# Side-chain changes in a minibinder against a bacterial N-acetyltransferase

The starting design was a 66-residue helical minibinder that laid its first two helices and the following loop against a bacterial N-acetyltransferase.

Target sequence: MEKNIEVTHTSPEPEEYLALRAAAGLSPRDLEGARIALRNSIFTVVLRDSDKRLIGMGRIIGDGGCFYQIVDIAVSPDHQGKGYSKIIMSEIMNYLDEHAPKNSYASLIADVPADRIYRKYGFDYTAPQSVGMYKNY

Starting binder: SDEEEFIEIAEYIAELLLEEVEKGGSAEEFLERPLRSLNQFFDDSDETIKLALKIYEELKKEKEKQ

Modelled complex:
């Protein structure tokens, strides 16, 4: 199969971003919240097909100096299993390796069983000394 | 390789299934939960689950011999 994709670093439009999240099974987000979020990414990677449709993405948020969080790793169901998540992770790790200051902290919330994949990129569990906590608004 | 990761993930899911059943849970109910990460990293989540179930049965047989 021919892989004819474009890798860019320009934020997607809010509507296509929300559609990709929904297609990938991720929780919904408010449209205005998405507009704010996409303007405040530290780093964005976007995969588009030959028709310029958004087929995958990943984002880094944070303060740019001490704390980073990887969010919004998603690949369209029609394009899964083609190594696209690994392209996304490579872009993210290259950015962090190049730009993250000494002693900074990068984190993510891994959906099981992908936690074992993230371990190969050097992420580790905070448990048992600490745990992740969340609140939905 | 992609094949090695496929097998490693299936083995991990099988271990999780064994742990779930040992806690009194159900392997079938565990697998009904949406495993969104499989859709993101693997071409066919169904094949990964099928392999995980096969590995789980082997692990269960080995544990019964102990």
């Amino acid at each position: 199969m021919e892989k004819n994709i474009e890798v860019t670093h320009t934020s997607p439009e809010p509507e296509e971003y929300l559609a990709l999240r929904a297609a990938a099974g991720l929780s919904p987000r408010d449209l205005e919240g998405a507009r704010i979020a996409l303007r405040n990414s530290i780093f964005t990677v976007v995969l588009r097909d030959s028709d310029k449709r958004l087929i995958g993405m990943g984002r880094i948020i944070g303060d740019g100096g001490c704390f980073y969080q990887i969010v919004d790793i998603a690949v369209s169901p029609d394009h899964q299993g083609k190594g696209y998540s690994k392209i996304i992770m490579s872009e993210i790790m290259n950015y962090l390796d190049e730009h993250a200051p000494k002693n900074s902290y990068a984190s993510l919330i891994a959906d099981v069983p992908a936690d074992r994949i993230y371990r190969k990129y050097g992420f580790d569990y905070t448990a048992p000394q600490s745990v992740g906590m969340y609140k939905n608004y | 390789s992609d094949e090695e990761e496929f097998i490693e993930i299936a083995e991990y899911i099988a271990e999780l299934l064994l742990e779930e059943v040992e806690k009194g849970g159900s392997a079938e109910e565990f697998l009904e939960r949406p495993l969104r990460s499989l859709n993101q990293f693997f071409d066919d989540s169904d094949e990964t689950i099928k392999l995980a179930l096969k590995i789980y049965e082997e692990l269960k047989k080995e544990k019964e011999k102990q």

All structures and effects on binding described here came from prediction, not from laboratory measurement.

Along helix 1, binder Asp2 and Glu5 formed salt bridges with target Lys86, and Glu8 with target Lys120. Binder Ile9, Tyr12 and Ile13 gathered around target Pro113, joined by Leu38 from helix 2. Also on helix 2, Arg36, Ser37 and Gln40 hydrogen-bonded to the target's backbone, while Phe41 sat among target Ser85, Ala114, Ile117 and Tyr118. In the loop, Phe42 rested on target Ile117 and Asp43 on target Gly81.

Each round changed the best binder so far, called the reference, and was judged against it.

## Round 1: Ile13→Met + Phe42→Arg

This pair was predicted to be beneficial and became the reference. Met13 stayed against target Pro113, whereas Arg42 gave up the phenylalanine's packing against target Ile117 and only grazed target Gly81. Binder Arg33 gained a salt bridge with target Asp111, and Gln40 a hydrogen bond to the backbone of target Val75. Meanwhile, binder Glu5 lost its bridge to target Lys86, and Arg36 let go of target Gly25. The new polar contacts may have outweighed the losses, but neither change can be credited alone.

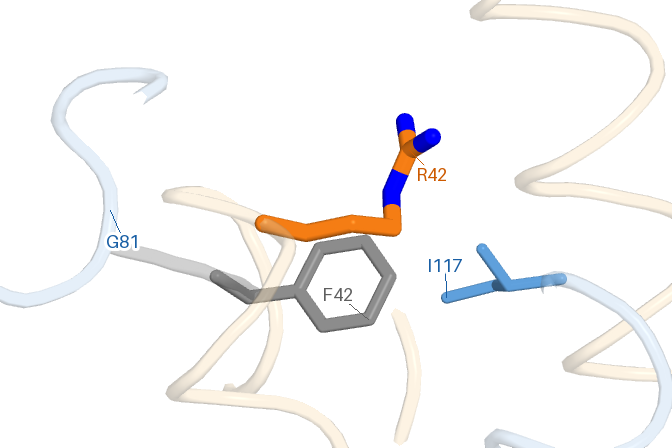
Phe42→Arg beside target Gly81 and Ile117, with the old side chain in gray, the new one in orange and target residues in blue. Each close-up shows one of several predicted models, with close polar atoms joined by dashes; the discussion ignores those that don't recur across predictions.

## Round 2: Glu8→Asp

The shorter acid outperformed the reference in silico and was carried forward. Glu8 had by now been bridging target Arg116 and Lys120, while Asp8 paired with the arginine alone. Losing a salt bridge does not explain a gain, though a less flexible side chain may cost less to hold in place.

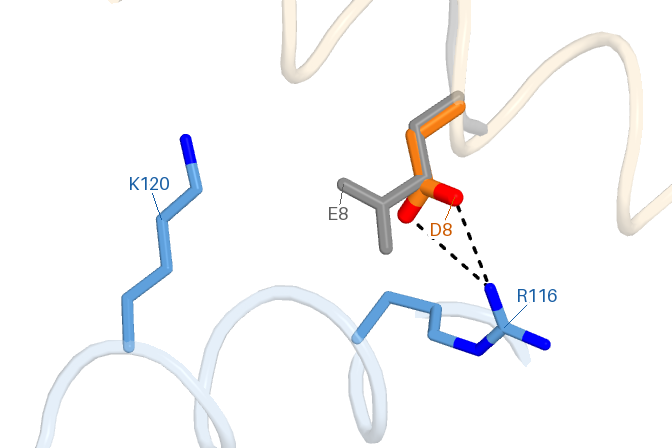
Glu8→Asp with target Arg116 and Lys120.

## Round 3: Tyr12→Phe

Removing the hydroxyl was predicted to be strongly deleterious. Tyr12 had lain against target Val112, Pro113, Asp115 and Arg116, hydrogen-bonding to the aspartate. Phe12 retained only the valine and arginine contacts, and binder Ile9 picked up target Arg116. The hydroxyl probably both supplied a polar anchor and held the ring over the proline.

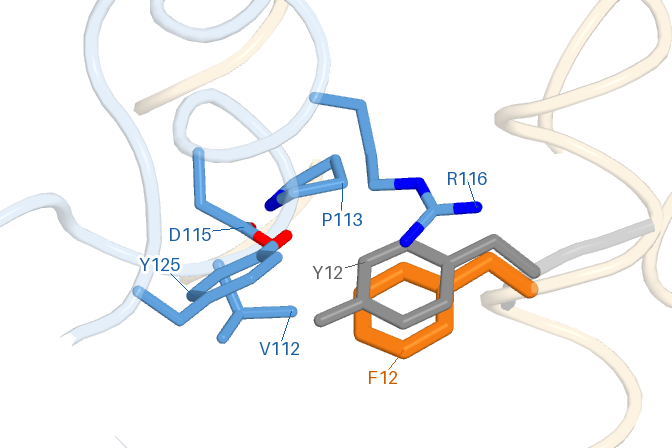
Tyr12→Phe among target Val112, Pro113, Asp115, Arg116 and Tyr125.

## Round 4: Glu5→Arg

This charge reversal underperformed by a wide margin in silico. Glu5 had leaned on target Lys120 and formed a salt bridge with it; with arginine, the binder could not be placed reliably. Repulsion from the lysine is a plausible cause, although no dependable structure showed it.

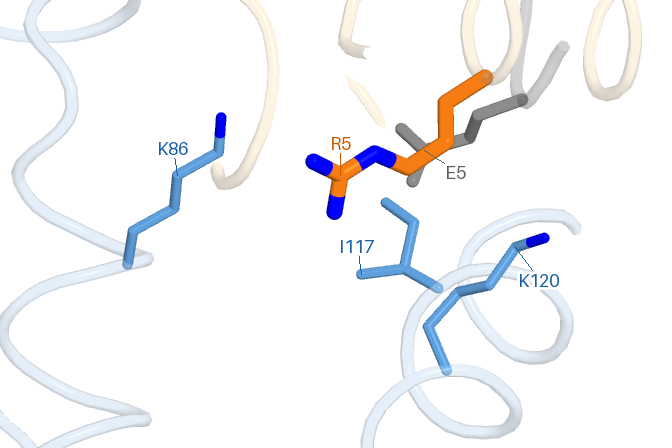
Glu5→Arg near target Lys86, Ile117 and Lys120.

## Round 5: Leu16→Ala

Trimming this helix 1 leucine was predicted to be highly deleterious. Leu16 had only brushed target Val112, and Ala16 made no consistent contact with the target. So small a loss hardly explains the result. The leucine may instead have supported the binder's own fold at the edge of the interface.

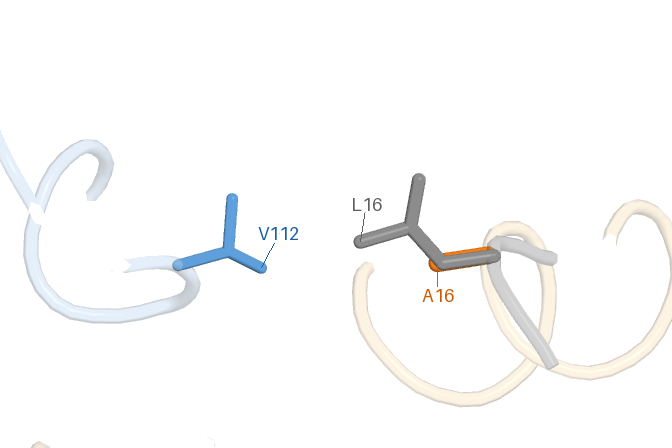
Leu16→Ala next to target Val112.

## Round 6: Leu38→Met

In silico, methionine greatly underperformed leucine here. Leu38 had pressed against target Pro113 from helix 2, and the variant had no well-defined binding mode. Both side chains are hydrophobic, so the branched shape of leucine probably mattered, whether against the proline or between the binder's helices.

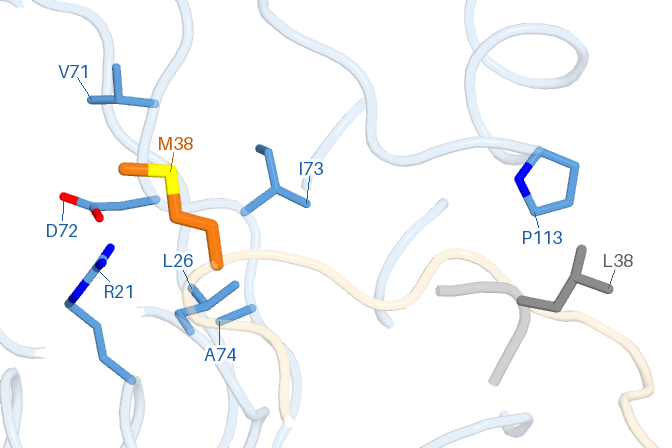
Leu38→Met laid onto the earlier design's pose, with target residues including Leu26, Ile73, Ala74 and Pro113.

## Round 7: Gln40→Ile + Asp43→Glu

Together these changes were predicted to be deleterious. Ile40 kept the hydrogen bond from its own backbone to target Ser85 but, lacking a side-chain amide, lost the one to the backbone of target Val75. Glu43 rested on target Gly81 as before, and binder Asn39 gained a backbone-to-backbone hydrogen bond with that glycine. The missing amide is the likelier cause, though the changes were not separated.

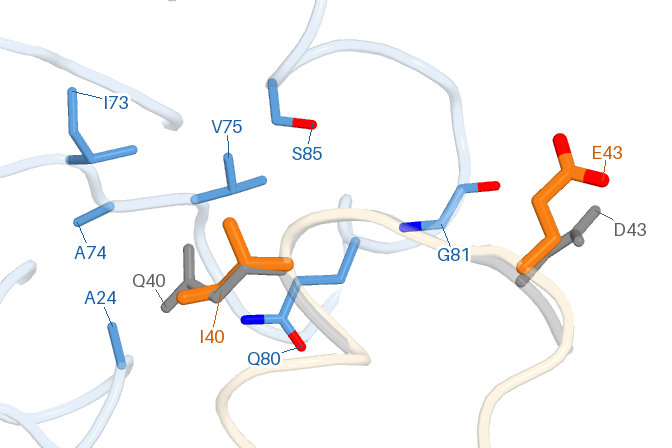
Gln40→Ile + Asp43→Glu with target residues including Val75, Gln80, Gly81 and Ser85.

## Round 8: Pro34→Glu

The glutamate variant underperformed the reference in silico. Pro34, in helix 2, had skimmed target Val112 and Pro113, and Glu34 actually packed more closely against the latter. Those contacts leave the result unexplained. Perhaps proline's rigidity helped shape the helix, or an acid was unwelcome near target Asp111.

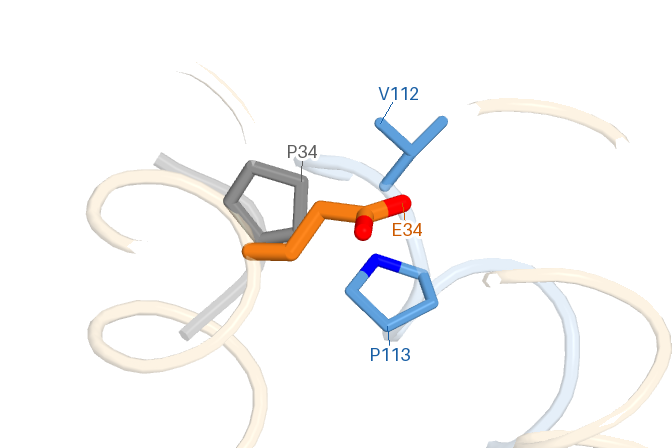
Pro34→Glu beside target Val112 and Pro113.

## Round 9: Pro34→Asp

Aspartate at the same position was predicted to be strongly deleterious. The light contacts with target Val112 and Pro113 gave way to an uncertain placement of the binder. Both acids thus fared worse than proline, and the shorter one may have suffered more because it holds its charge nearer the backbone.

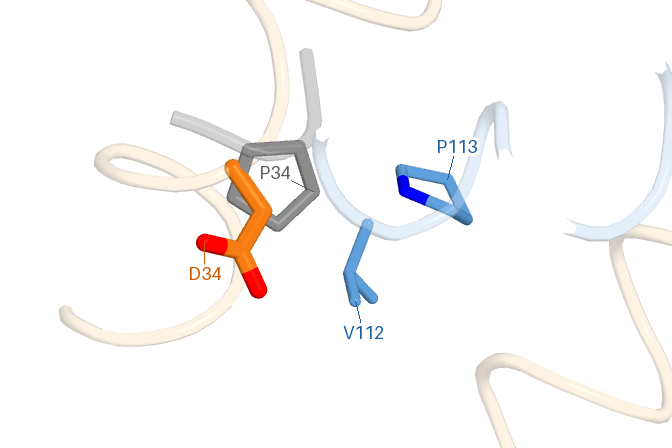
Pro34→Asp beside target Val112 and Pro113.

## Round 10: Asp2→Glu + Ser37→Pro

This combination substantially underperformed in silico. Glu2 preserved the salt bridge with target Lys86. Pro37 still touched target Asp111 but lost serine's hydrogen bond to its backbone, while binder Arg36 regained its bond to the backbone of target Gly25. Proline may have strained helix 2, but its effect cannot be separated from that of Glu2.

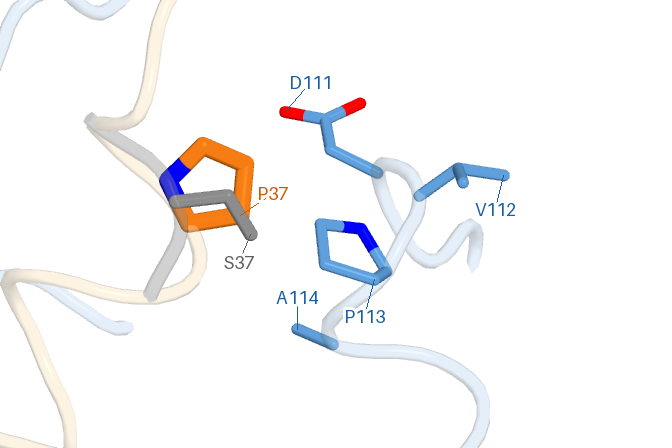
Ser37→Pro with target Asp111, Val112, Pro113 and Ala114.

## Round 11: Glu5→Asp + Asp43→Val

The predicted effect of this pair was severely deleterious. In the reference, Glu5 paired with target Lys120 and Asp43 lay on target Gly81; the variant gave no trustworthy arrangement to compare. Asp5 may have fallen short of the lysine, or valine may have disturbed the binder's loop, or both.

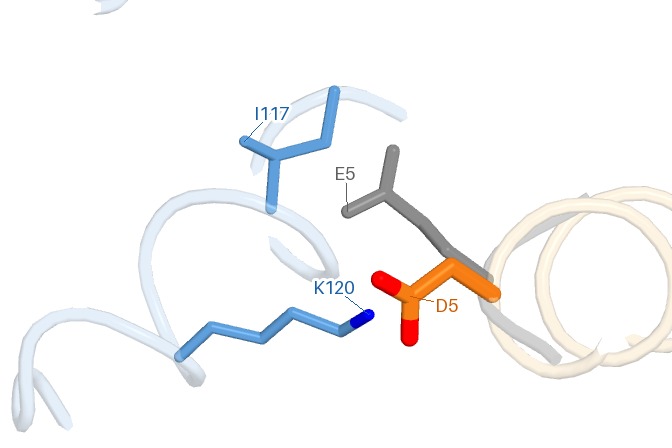
Glu5→Asp laid onto the earlier design's pose, with target Ile117 and Lys120.

## Round 12: Ile9→Val

Shortened by one carbon, the design heavily underperformed in silico. Ile9 had spanned target Pro113 and Ile117, but Val9 reached only the proline. Binder Glu5 gained a bridge to target Lys86, and binder Asn39 gained packing with target Gln80 and a backbone hydrogen bond with target Gly81. These peripheral additions apparently could not replace central hydrophobic packing.

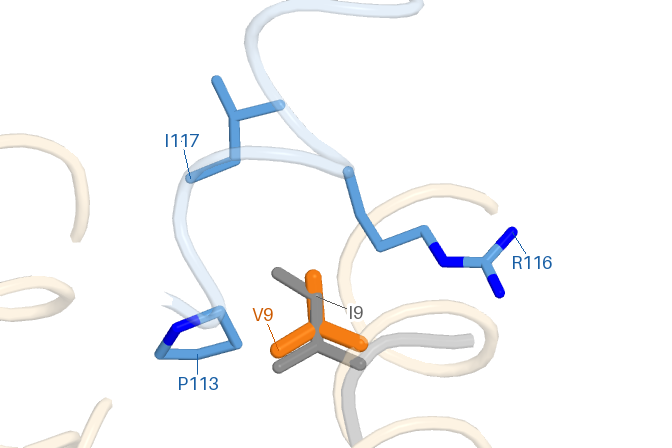
Ile9→Val facing target Pro113, Arg116 and Ile117.

## Round 13: Asn39→Thr

Threonine was predicted to be highly deleterious. Asn39 had made only glancing contact with target Gln80 and Gly81, yet the variant could not be positioned with confidence. The contacts offer little explanation; a β-branched residue may simply have suited this end of helix 2 poorly.

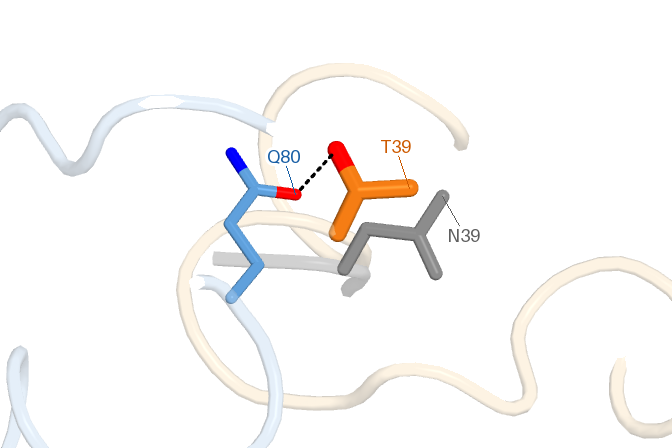
Asn39→Thr near target Gln80.

## Round 14: Glu5→Val

Valine underperformed glutamate in silico. It still lay against target Lys120 but could not form the salt bridge, and binder Arg42 gained packing with target Ile117. Taken with round 4, this suggests that charge mattered at position 5, since removing it cost less than reversing it.

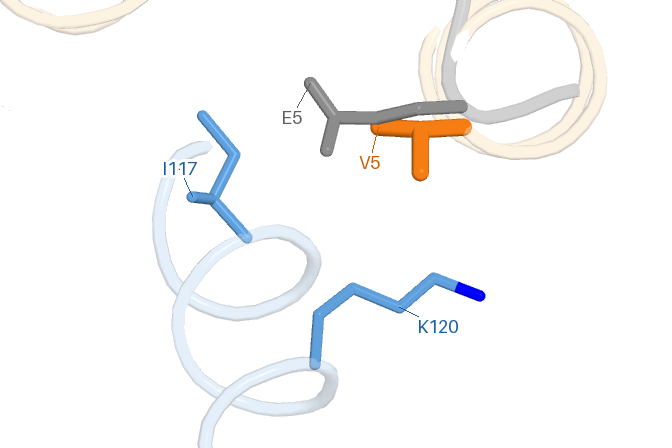
Glu5→Val with target Ile117 and Lys120.

## Round 15: Tyr12→Leu

Exchanging the ring for leucine was predicted to be strongly deleterious. Where Tyr12 had covered target Val112, Pro113, Asp115 and Arg116, no reliable binding geometry emerged. Like phenylalanine, leucine cannot hydrogen-bond to target Asp115 through its side chain, so hydrophobic bulk alone again seemed insufficient.

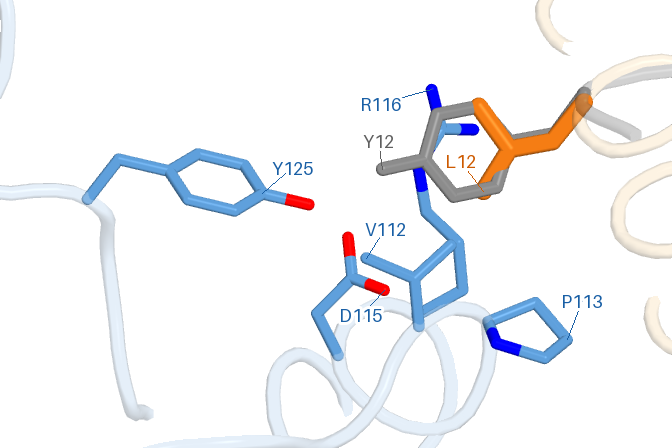
Tyr12→Leu laid onto the earlier design's pose, with target Val112, Pro113, Asp115, Arg116 and Tyr125.

## Round 16: Ser37→Asp

This variant underperformed by a large margin in silico. Asp37 kept serine's packing with target Asp111 and the hydrogen bond to its backbone, but brought like charges together. Binder Arg36 gained a bridge to that target aspartate, Gln40 gained contact with target Ala74, and Phe41 traded target Ala114 for target Met89. Repulsion, perhaps with the accompanying rearrangement, probably outweighed the gains.

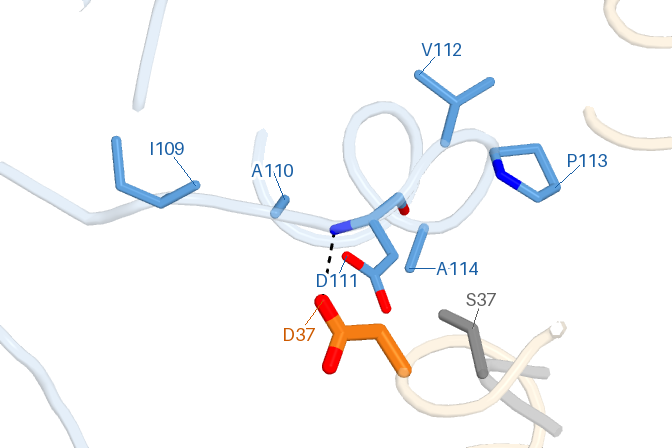
Ser37→Asp along the target stretch from Ile109 to Ala114.

## Round 17: Arg42→Met + Lys50→Ala

These changes were predicted to be severely deleterious together. Met42 grazed target Gly81, as arginine had, and also target Ile117. Position 50, in helix 3, had no lasting target contact before or after. Binder Asp8 and Ile9 gained packing with target Arg116, but Ile9 lost target Pro113. That shift may have been costly, though either change could have caused it.

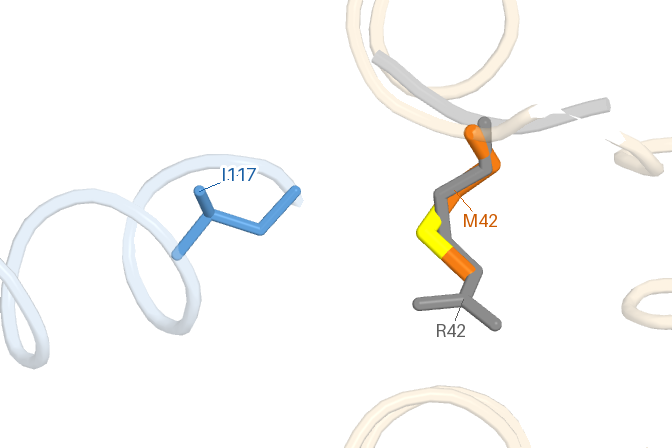
Arg42→Met near target Ile117.

## Round 18: Ser37→Val

Valine far outperformed serine in silico, and this design became the reference. Val37 gave up the hydrogen bond to the backbone of target Asp111, still packed against that residue, and added contact with target Pro113. A small nonpolar side chain probably extended the hydrophobic cluster around the proline, without aspartate's charge or the backbone constraint of Pro37.

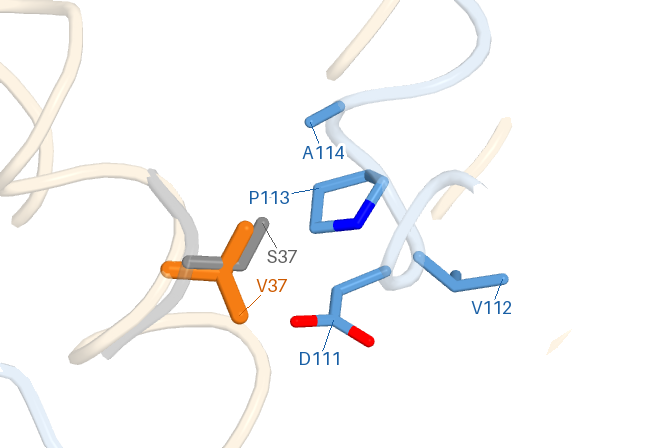
Ser37→Val with target Asp111, Val112, Pro113 and Ala114.

## Round 19: Ile9→Val + Tyr12→Arg

Against the new reference, this pair was predicted to be deleterious. Val9 held on to target Pro113 and Ile117 but lost target Arg116. Arg12 kept tyrosine's packing partners and formed a salt bridge with target Asp115 in place of the hydrogen bond, while bringing positive charge close to target Arg116. Binder Glu15 gained a bridge to that target arginine, and Leu16 settled onto target Val112. Reduced packing, repulsion or both may have tipped the balance.

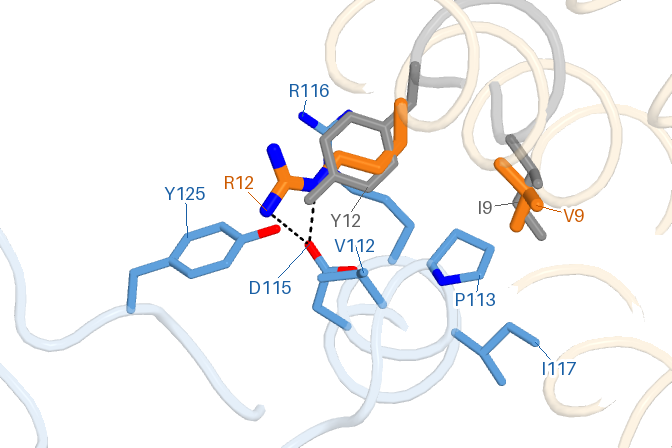
Ile9→Val + Tyr12→Arg with target residues including Pro113, Asp115, Arg116 and Ile117.

## The final design: Glu8→Asp + Ile13→Met + Ser37→Val + Phe42→Arg

The best design was that of round 18, which also carried the changes from rounds 1 and 2. It far outperformed the starting design in silico, and its interface was predicted with confidence.

Final binder: SDEEEFIDIAEYMAELLLEEVEKGGSAEEFLERPLRVLNQFRDDSDETIKLALKIYEELKKEKEKQ

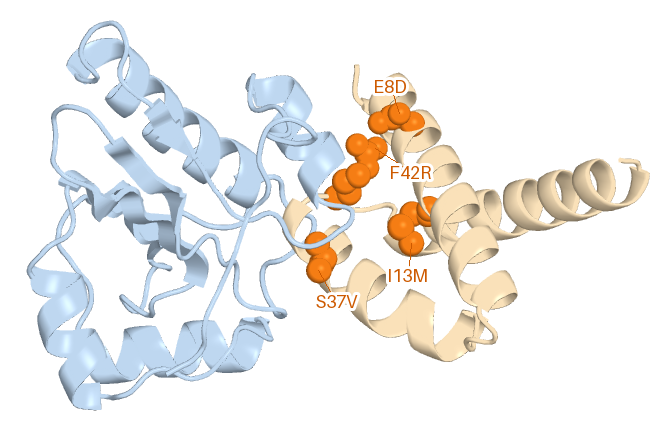
The whole final complex, with the target in pale blue, the binder in pale orange and the side chains that differ from the start as orange spheres.

The predictions favored a close-fitting hydrophobic cluster around target Pro113, built from binder Ile9, Tyr12, Met13, Val37 and Leu38. Shape appeared to matter: isoleucine was preferred to valine at position 9, leucine to methionine at 38, and valine even to a hydrogen-bonded serine at 37. Position 12 did best with a ring bearing a hydroxyl for target Asp115. Nearby, binder Phe41 lay against target Ser85, Ala114, Ile117 and Tyr118, although it was never varied.

Around that core, the favored design had complementary charges, with binder Asp2, Glu5 and Asp8 facing target Lys86, Lys120 and Arg116, respectively, and binder Arg33 facing target Asp111. Binder Gln40 offered an amide to the backbone of target Val75, and Asp43 rested on target Gly81.

The predictions argued against acids at binder positions 34 and 37, and against removing or reversing the charge at position 5. They also favored keeping binder Leu16, Pro34 and Asn39, which hardly met the target yet were costly to replace.